Client: The target is a SiaC family regulatory phosphoprotein domain-containing protein from Bacteroidota.

Its sequence is: MEPLILEQTDRLPGIHFNKATGKFEIKGTSFPEDSRVFYGPVFDWLNKYEKDPNDFTLFAFKMDYFNSSSSLMILEMLHVLDRIFVAGKKVKVYWFYLSIDIDMLDAGKEYATMVSVPFTFEPIEEESELK

The starting minibinder is: SAESPAERRERRKREYRRLRRRYLRALLPAYLAFRAEFGGDVFEYISFEEIRDYVLRRHPEFRAVADDEAFLEAVR

Predicted structure:
Amino acid sequence: MEPLILEQTDRLPGIHFNKATGKFEIKGTSFPEDSRVFYGPVFDWLNKYEKDPNDFTLFAFKMDYFNSSSSLMILEMLHVLDRIFVAGKKVKVYWFYLSIDIDMLDAGKEYATMVSVPFTFEPIEEESELK
Amino acid sequence: SAESPAERRERRKREYRRLRRRYLRALLPAYLAFRAEFGGDVFEYISFEEIRDYVLRRHPEFRAVADDEAFLEAVR
Repeated sequence: MEPLILEQTDRLPGIHFNKATGKFEIKGTSFPEDSRVFYGPVFDWLNKYEKDPNDFTLFAFKMDYFNSSSSLMILEMLHVLDRIFVAGKKVKVYWFYLSIDIDMLDAGKEYATMVSVPFTFEPIEEESELK
Repeated sequence: SAESPAERRERRKREYRRLRRRYLRALLPAYLAFRAEFGGDVFEYISFEEIRDYVLRRHPEFRAVADDEAFLEAVR
């Protein structure tokens, strides 16, 4: 299964899904003009992965920001992961957030109430030289 | 009335962010309701803007926080 690798831009998140290495990551800012167009390939890949997933999936969200239409796409990504988890495979979601970004932490906690797949919330620090 | 101007600014920012979270929270169950009705492929039948407008009609107070660009600018 070929990996899905999309380069991060100032308005589109970076995507790195690789079944063989076990890397599953979405990071950065999600503010597409059309969320269906951007996320279409993402769901094509994830739906194929769901048919024969790894025994263990660690999926990392490292989002700086996502717009309201992207918030629905994130829920659908989590639904795919939840189906894999409910089918008996081990799945964990790692939700990263800047320690000062309480809105991102609260968003992750809200998603965690909507699915059965376990979440781990990982604070990250801004550069140590900043106030 | 012991609240300083700086304390009032921070309180208003917290209220603004809280209102935004409520808006995003309201979008999720509205989306799920449409998803259940349409059997999973919501956007074959309605647009994101239609879902947003459905929520805003029921909760006009969310109009203050519904602009994604304005919110991003406000919080960086």

Consultant: Every structure and binding outcome here is a computer prediction, not a measurement.

Client: What does F43M do in the binder?

Consultant: It is predicted to be harmless but no help, so the baseline keeps F43. This loop phenylalanine rests against target R36 and M73. Methionine still meets M73 and has a backbone hydrogen bond to R36, so another long, nonpolar side chain seems able to stand in.

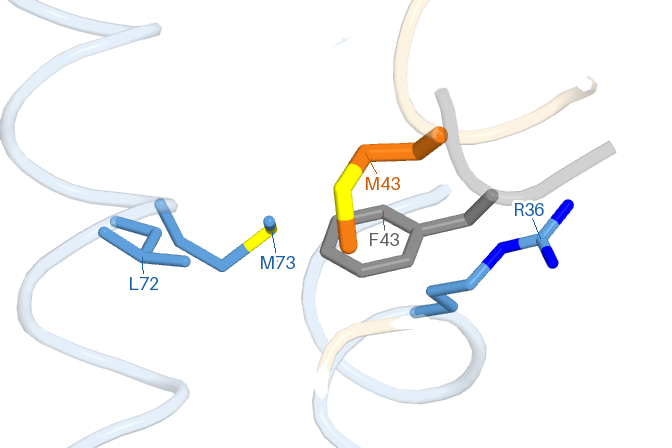
F43M beside target R36, L72 and M73, with the old side chain gray, the new one orange and target residues blue. Throughout, dashed lines are the polar contacts of just the one model drawn; the description keeps to bonds found in a majority of the models.

Client: And L28M, in the first helix?

Consultant: Computed binding goes up, and this variant becomes the baseline. Leucine lies against target L75, Y111 and M114; methionine keeps Y111 and M114 and meets S71 in place of L75. Its flexible, unbranched chain may fit this largely hydrophobic patch better.

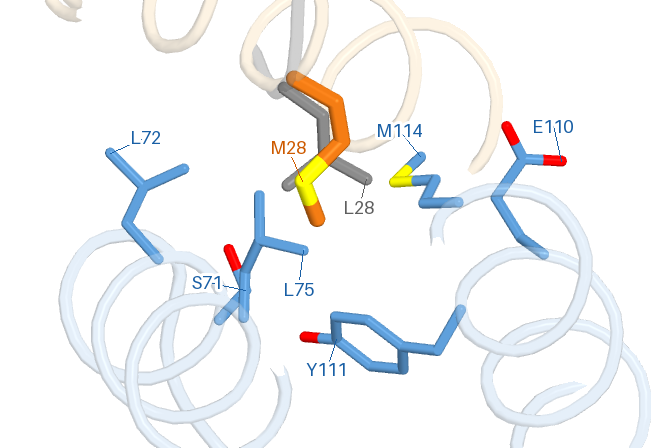
L28M among target S71, L75, Y111 and M114.

Client: What about A33M, farther along that helix?

Consultant: Computed binding holds level, and the change is not kept. Neither alanine nor methionine makes lasting contact with the target, so the extra bulk apparently has nothing to act on.

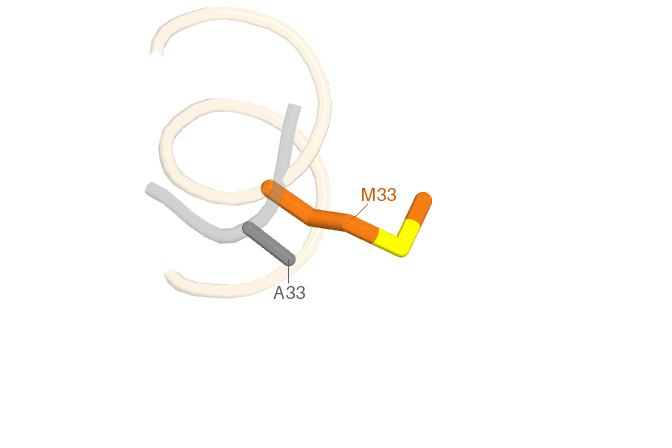
A33M, with no target residue near enough to draw.

Client: How does F48R fare, in the second helix?

Consultant: It is predicted to be very harmful, so F48 stays. The ring sits against target S68, S69 and L72, whereas the arginine variant cannot be placed reliably on the target. Burying a charge there is a plausible cost, though there are no trustworthy new contacts to confirm it.

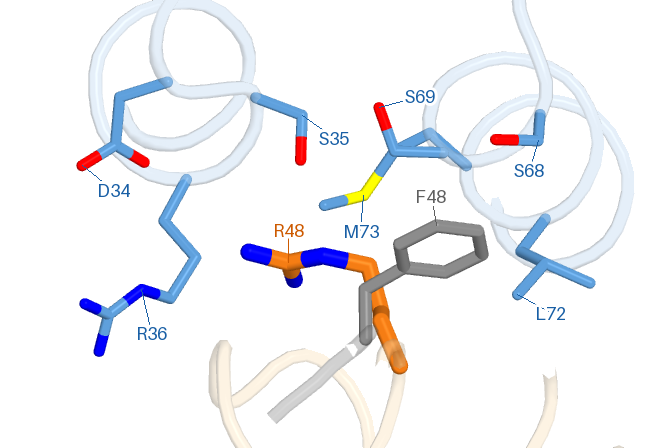
F48R near target R36, S68, S69, L72 and M73.

Client: What happens with L72S, in the binder's fourth helix?

Consultant: The variant ties with the baseline in silico and is set aside. Leucine touches target F31 and Y65, while serine reaches only F31. The contact with Y65 from this position appears dispensable.

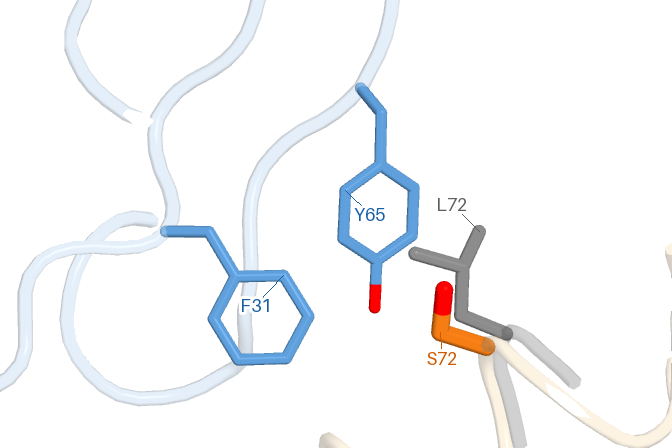
Binder L72S beside target F31 and Y65.

Client: And R17H, back in the first helix?

Consultant: Computed binding goes down, so R17 is retained. Arginine lies against target D103 and forms a salt bridge with it. Histidine, shorter and mostly uncharged, offers only a hydrogen bond, probably a poorer match for the carboxylate.

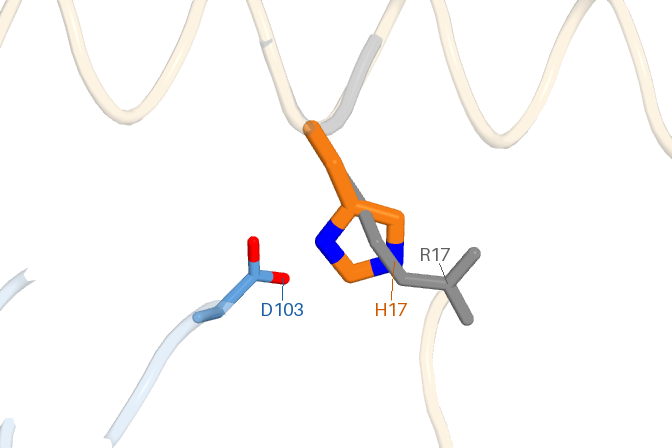
R17H next to target D103.

Client: What does F48S do?

Consultant: It underperforms in silico and is dropped. Serine keeps the contact with target S69 but gives up S68 and L72. Elsewhere, binder M28 picks up target L72 and L75, and binder F71 leaves target Y65. A small polar group likely cannot cover the surface that the ring does.

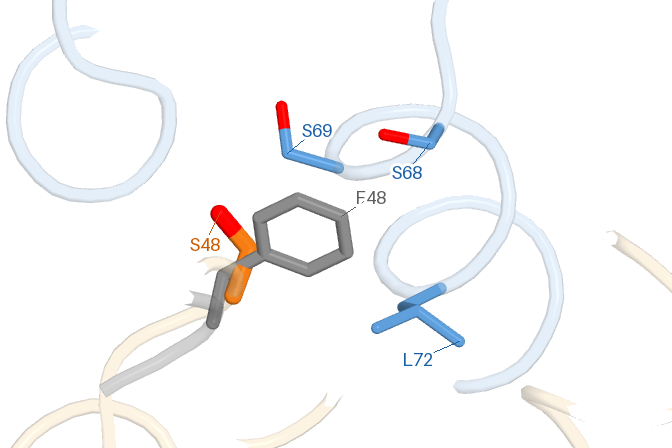
F48S with target S68, S69 and L72.

Client: How about M28R?

Consultant: Computed binding goes down sharply, and M28 stays. Methionine nestles against target S71, Y111 and M114, but with arginine no dependable bound arrangement emerges. My inference is that this patch takes poorly to a bulky, charged group.

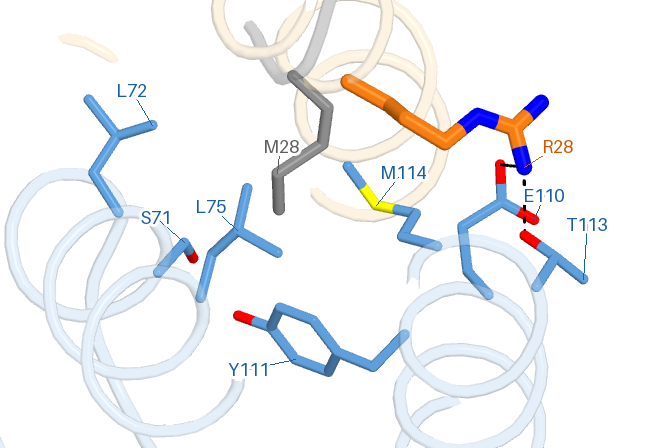
M28R among target S71, L75, E110, Y111 and M114.

Client: Suppose the binder takes F48A and L72F together?

Consultant: The pair is predicted to be harmful, and neither is kept. A48 only grazes target S69, losing S68 and L72, although binder M28 now reaches that leucine. Binder F72 keeps target F31 and Y65 and adds T29. Losing the ring at 48 is the likelier cause, given F48S, but this variant doesn't separate the changes.

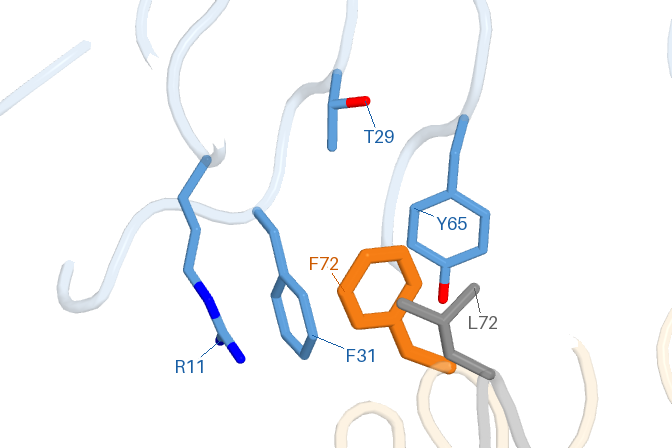
Binder L72F near target R11, T29, F31 and Y65.

Client: And F48Y?

Consultant: This variant underperforms in silico, leaving the baseline as it is. Tyrosine preserves the contacts with target S68, S69 and L72 and adds a hydrogen bond to S68, while binder F43 gains target L72. The contacts don't explain the decline; perhaps the hydroxyl costs more to bury than its bond repays.

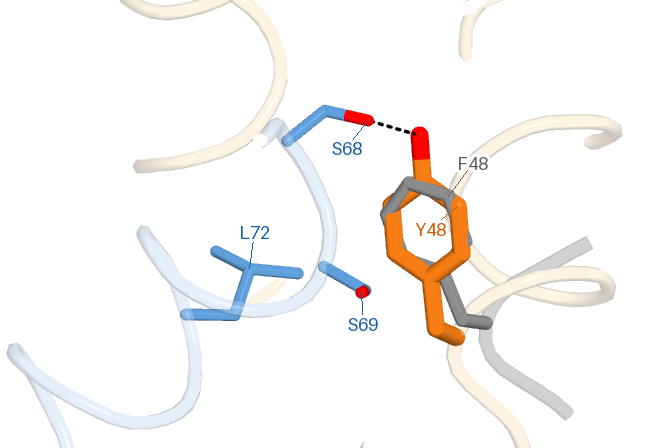
F48Y beside target S68, S69 and L72.

Client: What comes of M28E?

Consultant: It is predicted to be strongly harmful and is discarded. Glutamate keeps target M114 but loses S71 and Y111, and it brings a negative charge close to target E110. Binder R35 also stops resting against target E76. Together with M28R, this suggests that position 28 needs a nonpolar side chain.

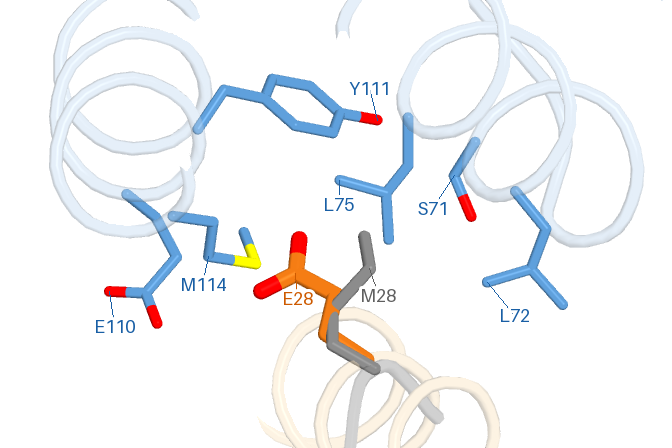
M28E near target S71, E110, Y111 and M114.

Client: What about R35L, in the first helix?

Consultant: Computed binding goes down steeply, so R35 remains. Arginine lies along target E76 and H79 and forms a salt bridge with E76, despite the positive target R83 nearby. Leucine merely brushes target L72 and L75. The binder shifts, losing its R20 hydrogen bond to target Y65 and its R21 salt bridges to target D103 and D106. R35 may therefore help position the whole helix.

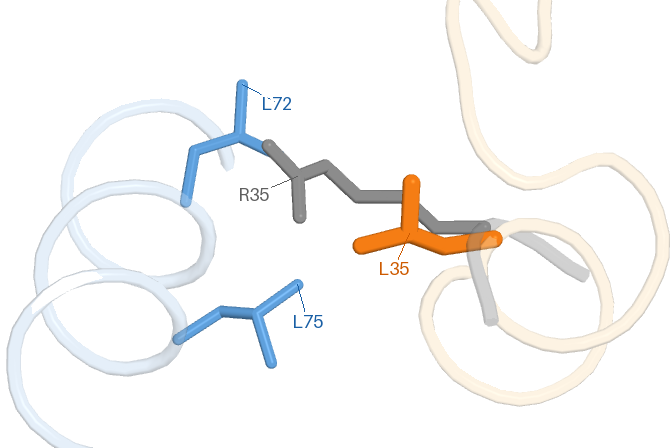
R35L near target L72 and L75, with the old binder superimposed on the new pose.

Client: How do A64L and F71Y do together?

Consultant: They are predicted to be harmless, with no gain, and neither is carried forward. Position 64, in the third helix, has no stable target contact either way. In the fourth helix, F71 leans on target Y65, while tyrosine only skims Y65 and target D103. That ring contact seems to matter little.

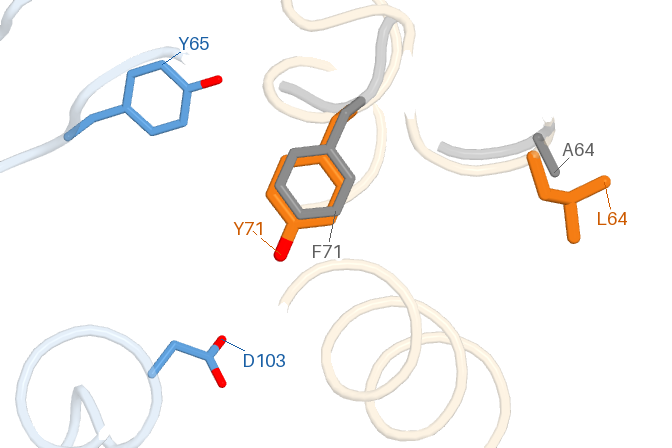
F71Y and A64L, with target Y65 and D103.

Client: And L32E, in the first helix?

Consultant: It outperforms the baseline in silico and takes its place. Leucine touches only target L75. Glutamate keeps that contact, adds target H79 and M114, and hydrogen-bonds to H79, so it plausibly suits the polar rim of the hydrophobic patch.

Other contacts move too. Binder M28 gains target E110, and binder F43 and I51 gain target L72. Meanwhile binder R17 loses its salt bridge to target D103, and binder R35 and F71 ease away from target E76 and Y65, respectively.

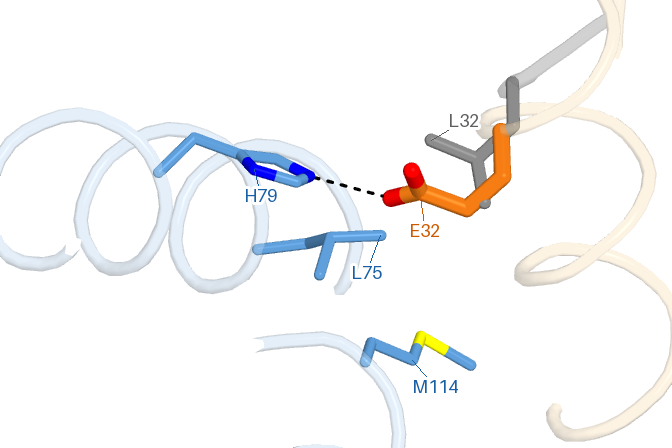
L32E beside target L75, H79 and M114.

Client: What does F43V do?

Consultant: Computed binding goes down, and the change is rejected. In this baseline, F43 covers target R36, L72 and M73. Valine retains the backbone hydrogen bond to R36 but otherwise meets only target E76. Since methionine is tolerated in the earlier variant, valine is probably too short.

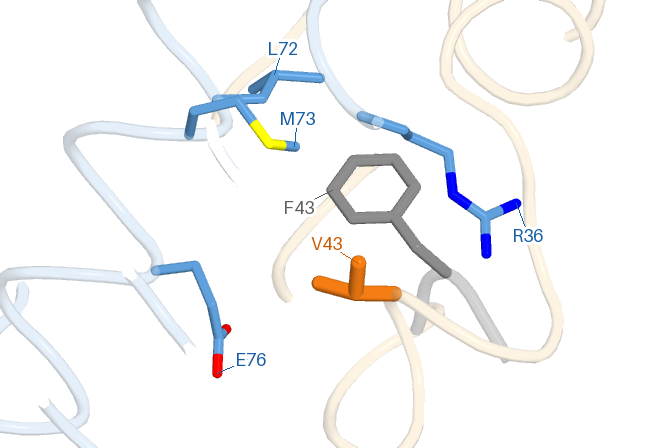
F43V among target R36, L72, M73 and E76.

Client: How about D41P, also in a loop?

Consultant: It is predicted to be helpful and joins the baseline. Aspartate has no persistent target contact, and proline only brushes target E76. Binder R20 loses its hydrogen bond to target Y65, and binder R25 and F43 lose their packing against target E110 and R36, respectively. These contacts don't account for the gain, though proline might stiffen the loop in a useful shape.

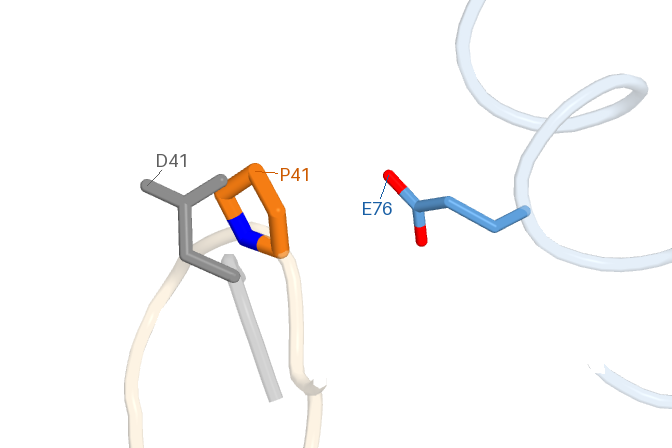
D41P near target E76.

Client: And E3G?

Consultant: Computed binding is essentially unchanged, so E3 stays. This loop position near the binder's N-terminus makes no regular contact with the target as either glutamate or glycine.

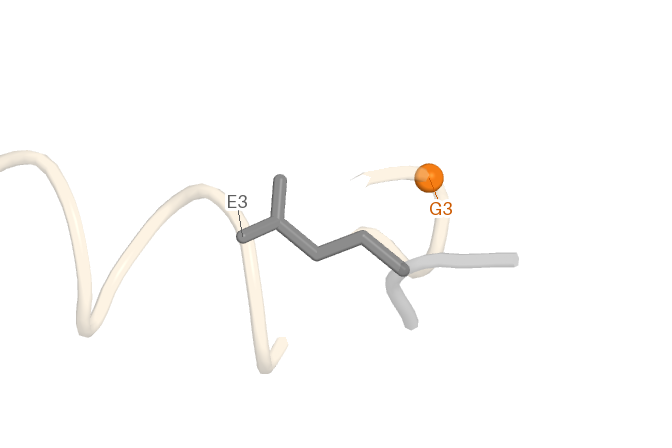
E3G, with no target residue within drawing distance.

Client: What happens with E32A plus E69N?

Consultant: The variant underperforms badly in silico, and both glutamates are retained. A32 loses the hydrogen bond and contact with target H79. In the fourth helix, N69 still touches target F31 but lacks the salt bridge to target R11, and binder D68 stops packing against target S68. Either lost polar interaction could matter, and the blame can't be divided.

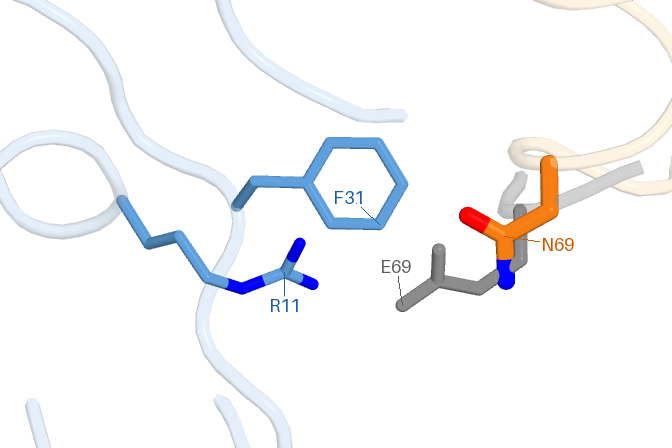
E69N beside target R11 and F31.

Client: And P29R with S47T?

Consultant: Computed binding goes up, and both enter the baseline. In the first helix, P29 hardly reaches target M114, whereas arginine forms a salt bridge with target E110. Loop residue 47 goes from no lasting contact to a faint one with target R36. Binder R20 regains its hydrogen bond to target Y65, and binder R21 and R25 settle against target D106 and E110, respectively. The new charge pair and the removal of a helix proline are plausible reasons, but neither change is assessed alone.

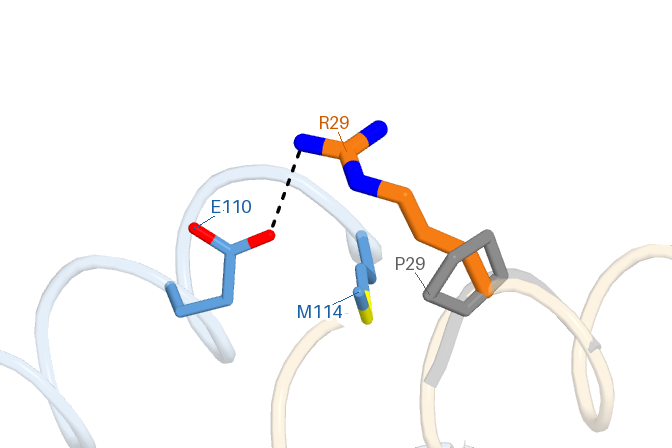
P29R near target E110 and M114.

Client: Which design comes out best overall?

Consultant: That last variant, which carries L28M, P29R, L32E, D41P and S47T. It far outperforms the starting design in silico, and its interface is predicted with confidence.

Its sequence is: SAESPAERRERRKREYRRLRRRYLRALMRAYEAFRAEFGGPVFEYITFEEIRDYVLRRHPEFRAVADDEAFLEAVR

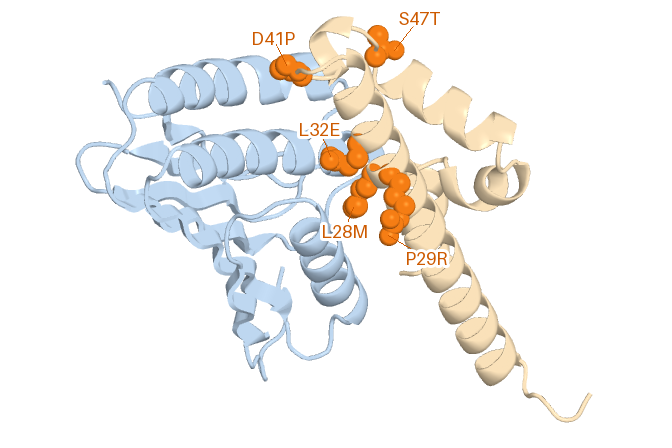
The final complex, with the target pale blue, the binder pale orange and side chains that differ from the start as orange spheres.

Client: So what does this target want from a binder?

Consultant: The predictions favor a nonpolar center. Methionine does best of the residues tried at binder position 28, against target L75, Y111 and M114. Phenylalanine does best at 48, over target S68, S69 and L72. Position 43 appears to need a large hydrophobic side chain, such as phenylalanine or methionine, that reaches target M73.

Around that center, they favor matched polar partners: arginine at binder 17 for target D103, glutamate at 32 for target H79, and arginine at 35 near target E76 and H79. Binder R29 opposite target E110 and binder E69 opposite target R11 also look suitable, though the evidence comes only from paired changes. Proline at binder 41 is favored for reasons the contacts leave open.

In the binder, the predictions argue against a charge at 28, a small, charged or hydroxyl-bearing residue at 48, valine at 43, and giving up the arginines at 17 and 35. Changes at positions that stay clear of the target, such as 3 and 33, leave computed binding about where it is.